# Designing an antibody Fv against a Flavobacterium DinB family protein

This site on a DinB family protein from Flavobacterium mixes greasy side chains with acidic groups, histidines and exposed backbone, spread over strands, loops and a helical face. A binder has to cover the nonpolar parts while giving the polar groups partners to replace the water it displaces.

Target sequence: MHTLASQLIAEITAFERQFHEGHISGFEVKSGESIWSKKEILGHLIDSARYNLERFTEIQYAENPYTVRQYNQDKQVKANQYQQRESSELLLLWSALNRQIAFIMQCQTTETLALPLLLPDGTTSDLRFLMTDYIHHIQHHLIEIRK

Starting Fv: VH: QVQLQESGAELVRPGASVKLSCKASGYTYTDSAFNWVKQRPGQGLEWIGNIRLEHIRINYNQKFKDKATLTVDKSSNTAYIQLSSPTSEDSAVYYCTRNADGIQYWGQGTTLTVSA VL: DIQLTQSPALMSASPGEKVTMTCSASSSVLVIYWYQQKPRSSPKPWIYLTSNLASGVPARFSGSGSGTSYSLTISSMEAEDAATYYCQQHGVDGATFGGGTKLELK

Backbone model:
């Protein structure tokens, strides 16, 4: 689990550098009403961080099995108005949430990683899968932002 | 309402590769997997494998690892199963399934017949 | 891999009888799903997350169990309940079906 936390910190640090150095082209460009800009994709990653930070903490004291709540990605991005927010403040928020997530990941034991859960579709899983999947989700969307 | 539309029945000769499809509509949770299930006449259900759209994660039942290839077209929300070198043992109904809100939804099934 | 063993493989019941069938897992599972299948039809969701009835399932059906031992019960058999019932476990890395219990009207 320390490896996953280190991977997350590396992703944060690399993206902060790329953003600060101006290596993200067209970050605020919105090509259509129903198409997320790169800025809105970062906003979605903020939403994901908020929901997953709650999941990673609640499972540790919830009654078994913990049920992962689904959220509406499009409605969350729209309601949060990310396109209208200052980009540097979005980066700061995303970074802060994920640094806390990385710390929580470092705190896990073999026992807590095995805590059972139900995904929104009813599929059974555990905390190890949820944390691993979270990092893959970040990597997937960061590729989209870097294009 | 979740709906799964499978491709039509297929009649193939042994060894002629075949590809079946399953188009999903009405979903509210996009990261659930497509599953494929085989049922021979008068037999039980066998899970073949699954494929997730968001993370390109594919899992196979070991029995089918060298027989089936799962792919997905995310833009059309369509899953595919390709069966290599079909034999009479592959004659069966093939179902696709997806989960939404804890319920597993089933397609109508595609009958594959491999003739001698 | 988790194996599911359903018992009995075949049973019959008269109208009004209580019916109970079981699904045993080779190792502990979190929840079990149940499906009803009639001849020439696709399986239908029947019970999900161990004890919840799918839409349209009559209240005479119930599901219970935990760990390695699960059951489906019909409080009072009706002719339309004759079918094959399958249990399933479904994790992110794969799924397993039981062999089925065929329920016939006596």

All structures and outcomes here are computed, with effects on binding inferred from scoring predicted complexes rather than measured. Binder residues carry H: or L: for the heavy or light chain, target residues have no prefix, and numbering is sequential along each chain.

At the start, H:S32, H:N99 and H:G102 gather around the loop residue D121. H:L-chain partnership divides the rest of the site: H:R57 reaches helical F129 and D133, L:H90 and L:V92 hydrogen-bond to the strand backbone at T124, and L:L30 rests against P65, P116, L118 and T124. Each mutant is compared with the working design, the best so far.

Mutant 1. With H:D101T/H:G102L, the modelled interface deteriorates. In CDR-H3, the aspartate only grazes Q70, P120 and D121, while the glycine shares a backbone hydrogen bond with D121. The mutant cannot be placed reliably. Leucine may crowd this loop, but neither edit is tested alone.

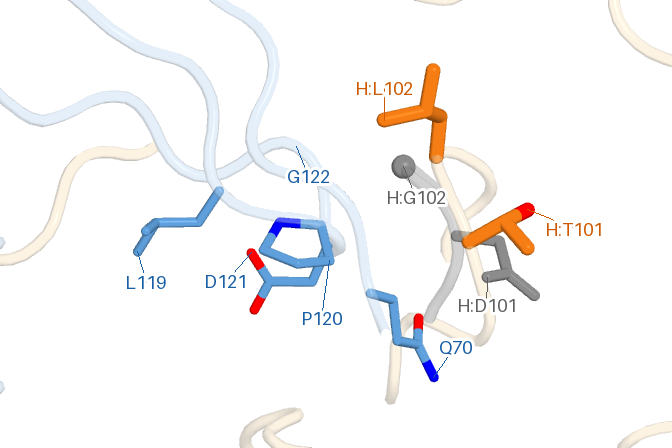
H:D101T/H:G102L near P120 and D121, with old side chains gray, new ones orange and target residues blue. Dashes in these pictures mark polar contacts in a single prediction; the description keeps to bonds found in a majority of the models.

Mutant 2. L:L30Y leaves the score about level. The tyrosine in CDR-L1 keeps P65 and P116 but gives up L118 and T124, and the H:G102 bond and L:L49 packing also disappear. Covering the two prolines may be enough here.

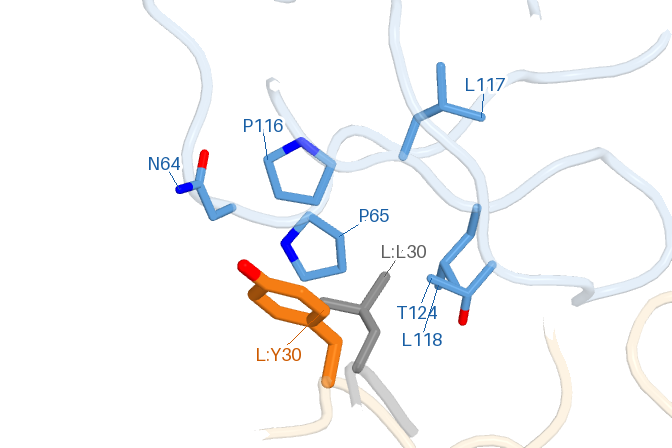
L:L30Y beside P65, P116, L118 and T124.

Mutant 3. L:G91Y makes no appreciable predicted difference. Where the CDR-L3 glycine skims T123 and T124, tyrosine leans on T124, and H:R52 gains a salt bridge to D133. Extra contacts need not mean a superior interface.

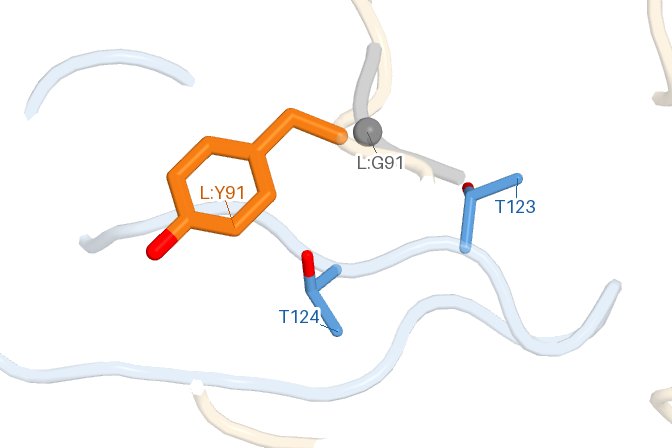
L:G91Y beside T123 and T124.

Mutant 4. H:H55Y/L:G91T improves the modelled interface, and both edits enter the working design. The CDR-H2 histidine hardly reaches the helix, whereas tyrosine hydrogen-bonds to D133 and lies against H137 and H140. Elsewhere, H:E54 gains a bond to Q73 and H:G102 loses its bond. Since L:T91 remains marginal, the longer, hydroxyl-tipped aromatic is the likelier cause, though the pairing leaves that unproven.

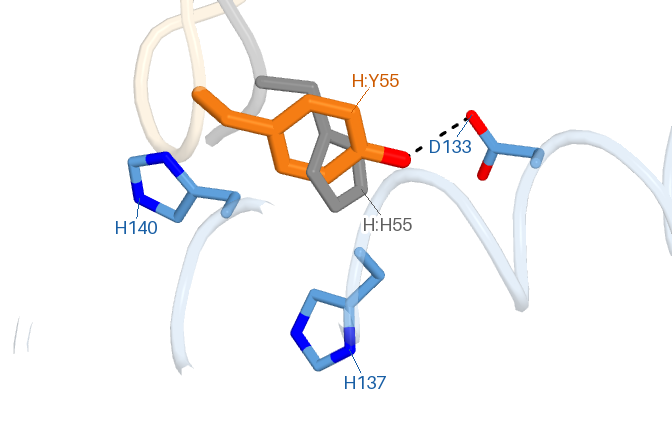
H:H55Y near D133, H137 and H140, with the old binder laid onto the new pose.

Mutant 5. H:Y55D/L:L30D brings a large predicted loss. No trustworthy pose emerges, so the explanation is an inference: one carboxylate replaces the tyrosine beside acidic D133, and another replaces the leucine against nonpolar P65 and P116. Charge repulsion, the cost of shedding water, or both could be responsible.

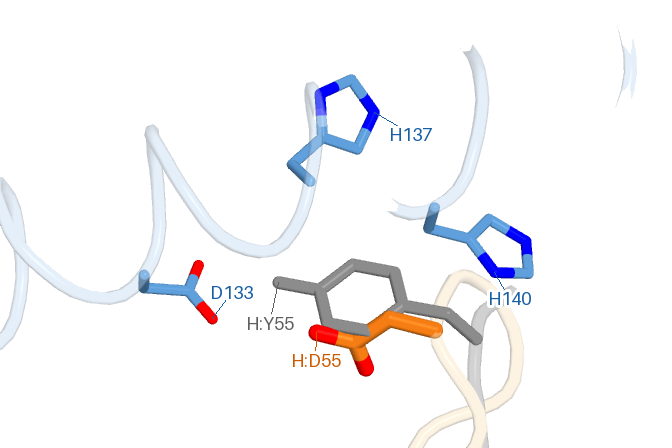
H:Y55D near D133, H137 and H140.

Mutant 6. H:Y29K/H:R57I scores much like the working design. The CDR-H1 lysine loosens the tyrosine's contact with Q70, and the CDR-H2 isoleucine forfeits the salt bridge to D133. New contacts, including H:Y55 with H136 and L:V92 with L119, may compensate.

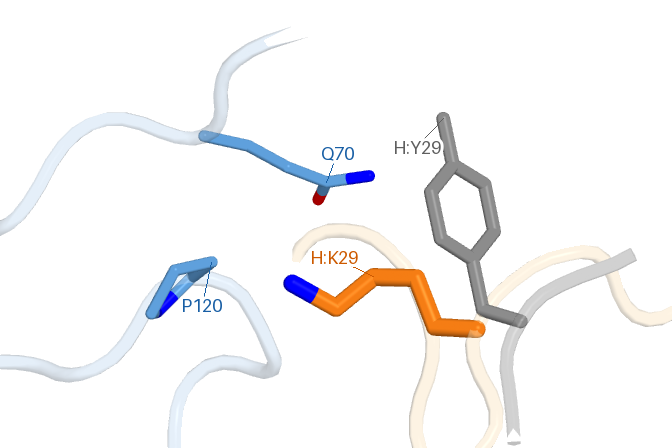
H:Y29K near Q70 and P120, with the old binder laid onto the new pose.

Mutant 7. After H:E54N/L:H90Y, the modelled interaction is essentially unchanged. Asparagine in CDR-H2 drops the glutamate's hydrogen bonds to H44, Q73 and H137. Tyrosine in CDR-L3 loses the backbone-to-backbone bond with T124 but still lays a ring against T123. Added CDR-H1 contacts with P120 and D121 may offset the losses.

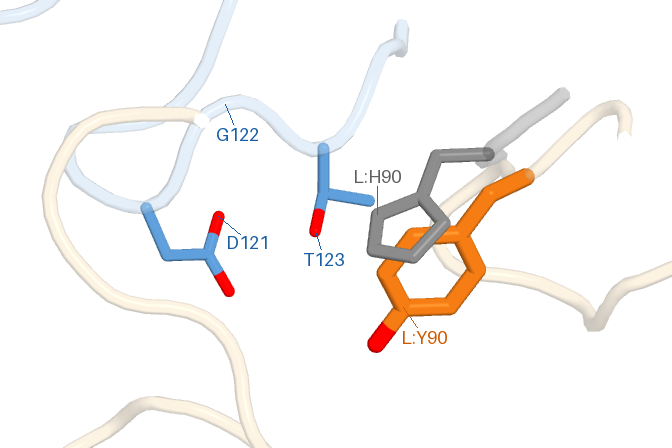
L:H90Y beside D121, G122 and T123.

Mutant 8. H:Y29W/L:L49I yields neither predicted gain nor loss. Tryptophan extends the tyrosine's reach from Q70 to P120 and D121, while isoleucine in CDR-L2 meets L118 as leucine does. The broader ring shows no net benefit in this pair.

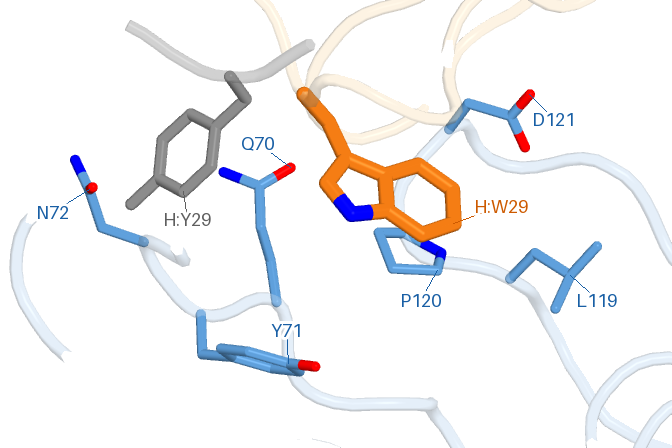
H:Y29W near Q70, P120 and D121.

Mutant 9. H:Y55R is inferior by the score. Arginine forms a salt bridge with D133 and keeps H137, but leaves H140, and H:R57 loses its own bridge to D133. This helical face seems to suit a ring spanning the histidines better than another positive charge.

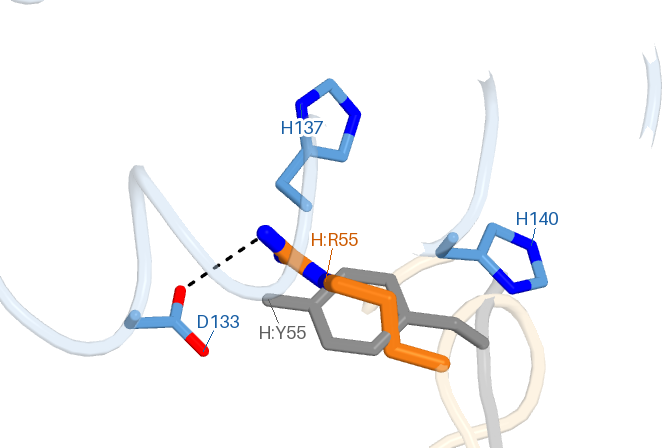
H:Y55R near D133, H137 and H140.

Mutant 10. With L:Y33N, the modelled interaction gets stronger, and the edit is carried forward. The CDR-L1 tyrosine touches G122 and bonds to its backbone, whereas asparagine has no lasting target contact. Meanwhile H:R52 bridges to D133, H:Y55 adds H136, and L:L49 shifts from L118 to G122. Removing bulk may let the Fv settle differently, since the local contacts alone do not explain the gain.

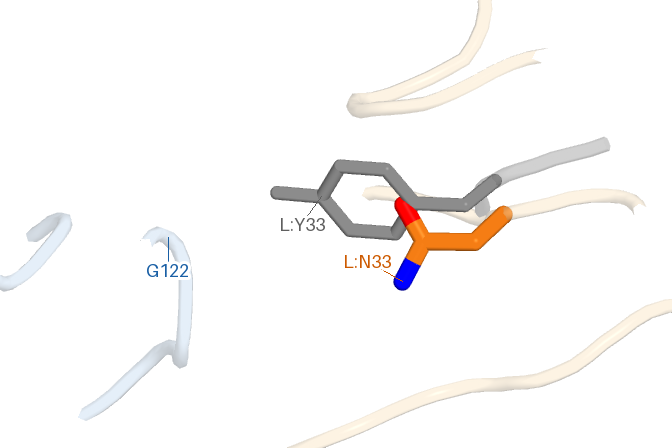
L:Y33N beside G122.

Mutant 11. L:H90N weakens the modelled interaction. Backbone bonding to T124 persists, but the histidine's packing against T123 goes, as does that of L:L49 against G122. Tyrosine keeps the T123 contact in mutant 7 and is tolerated, which suggests that a ring matters here.

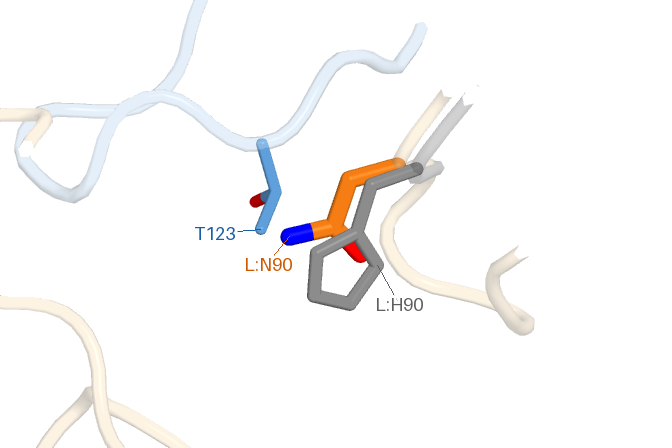
L:H90N beside T123.

Mutant 12. H:E54H is neutral by the score. By now the glutamate merely brushes H140, and histidine finds no regular partner, consistent with a position at the rim of the interface.

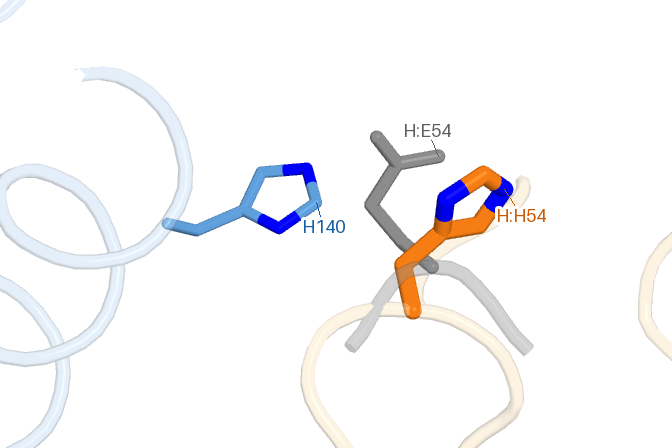
H:E54H near H140.

Mutant 13. The modelled interface holds steady with L:L49N. Leucine's packing against G122 gives way to glancing contact with L118 and G122, so that packing probably contributes little.

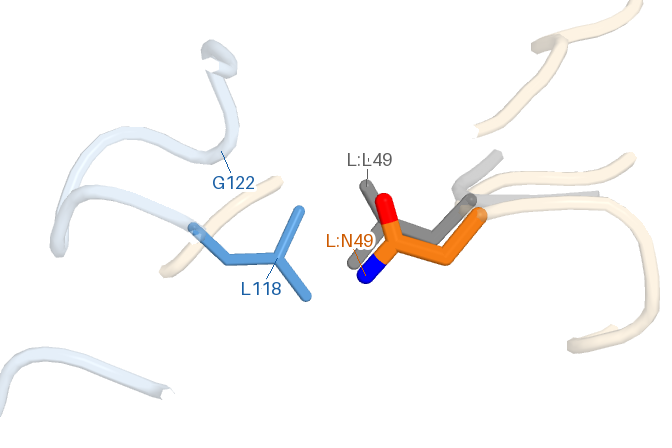
L:L49N near L118 and G122.

Mutant 14. L:L30A produces a predicted loss. Leucine spans P65, P116, L118 and T124, while alanine scarcely reaches T124, and H:Y55 also loses H137. Alongside the tyrosine and aspartate mutants, this suggests that the proline patch needs a sizeable hydrophobic partner.

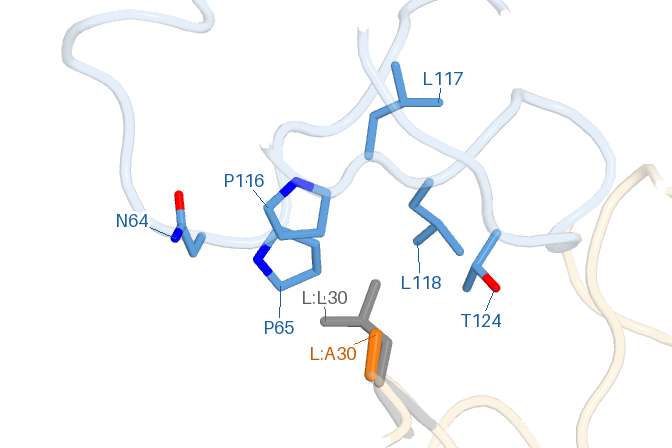
L:L30A beside P65, P116, L118 and T124.

Mutant 15. Under H:R57D/L:L49F, the modelled interface deteriorates sharply. Aspartate abandons the arginine's contact with F129, while phenylalanine sits against G122 as leucine does. Isoleucine is tolerated at H:57 in mutant 6, so negative charge near D133 is a plausible cause, although the bulkier phenylalanine cannot be excluded.

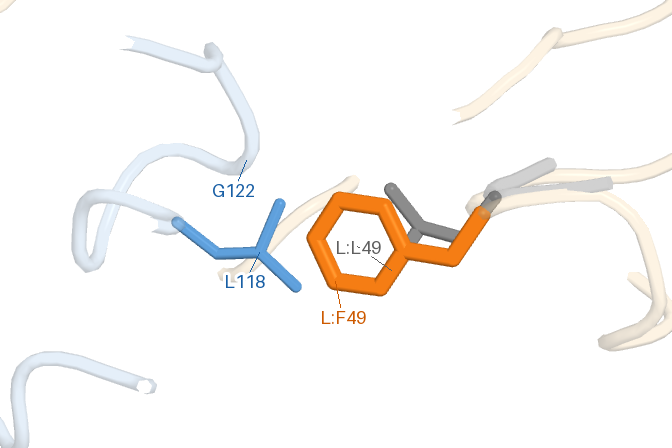
L:L49F near L118 and G122.

Mutant 16. H:D31S/H:A33Y gives a predicted gain, and both CDR-H1 edits are kept. The aspartate has no stable contact, but serine nestles against D121 and hydrogen-bonds to it. Tyrosine, like alanine, only grazes D121, and also brushes F129. Contact with L118 passes from L:L30 to L:L49. Trading an acid for a small donor beside D121 plausibly helps, but neither edit is isolated.

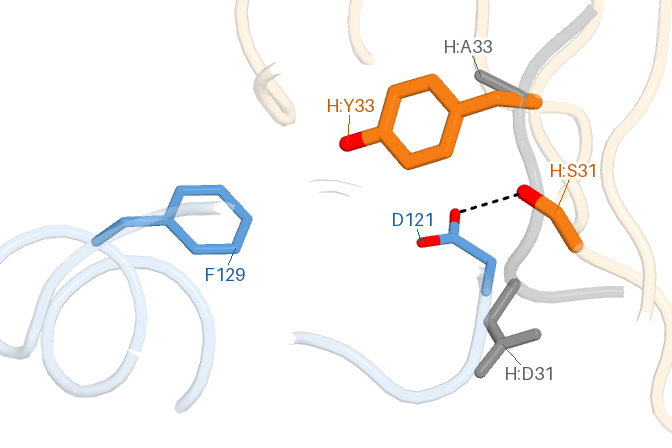
H:D31S/H:A33Y near D121 and F129, with the old binder laid onto the new pose.

The best design overall is mutant 16, which carries H:D31S/H:A33Y/H:H55Y/L:Y33N/L:G91T. It is far superior to the start by the score, and its interface is predicted with confidence.

Final Fv: VH: QVQLQESGAELVRPGASVKLSCKASGYTYTSSYFNWVKQRPGQGLEWIGNIRLEYIRINYNQKFKDKATLTVDKSSNTAYIQLSSPTSEDSAVYYCTRNADGIQYWGQGTTLTVSA VL: DIQLTQSPALMSASPGEKVTMTCSASSSVLVINWYQQKPRSSPKPWIYLTSNLASGVPARFSGSGSGTSYSLTISSMEAEDAATYYCQQHTVDGATFGGGTKLELK

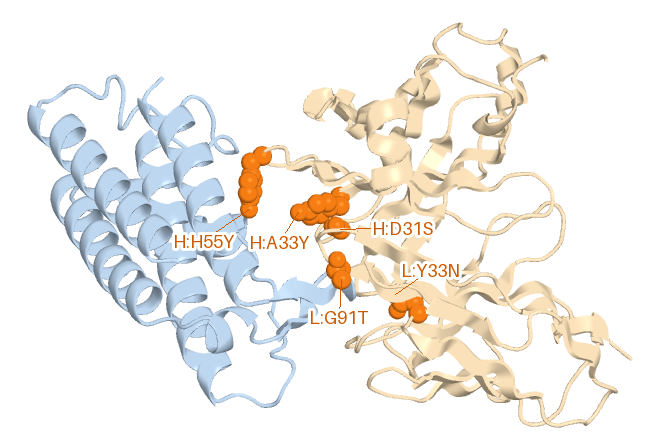
The whole final complex, with the target pale blue, the binder pale orange and side chains that differ from the start as orange spheres.

On the helical face, the predictions favor tyrosine at H:55, bonding to D133 and covering H136, H137 and H140, with H:R52 pairing with D133 and H:R57 against F129. At D121, they favor compact, neutral hydrogen-bond donors, as in H:S31 and H:N99. Along the strand, the preferred arrangement keeps backbone bonds from L:90 and L:V92 to T124 and a ring at L:90 against T123, while a substantial hydrophobic side chain at L:30 covers P65 and P116. Asparagine is preferred to tyrosine at L:33, and H:29 and H:54 appear permissive.

The predictions argue against arginine at H:55, alanine at L:30 and asparagine at L:90. On the less certain evidence of paired edits, they also discourage acids at H:55, H:57 or L:30, and bulk at H:102.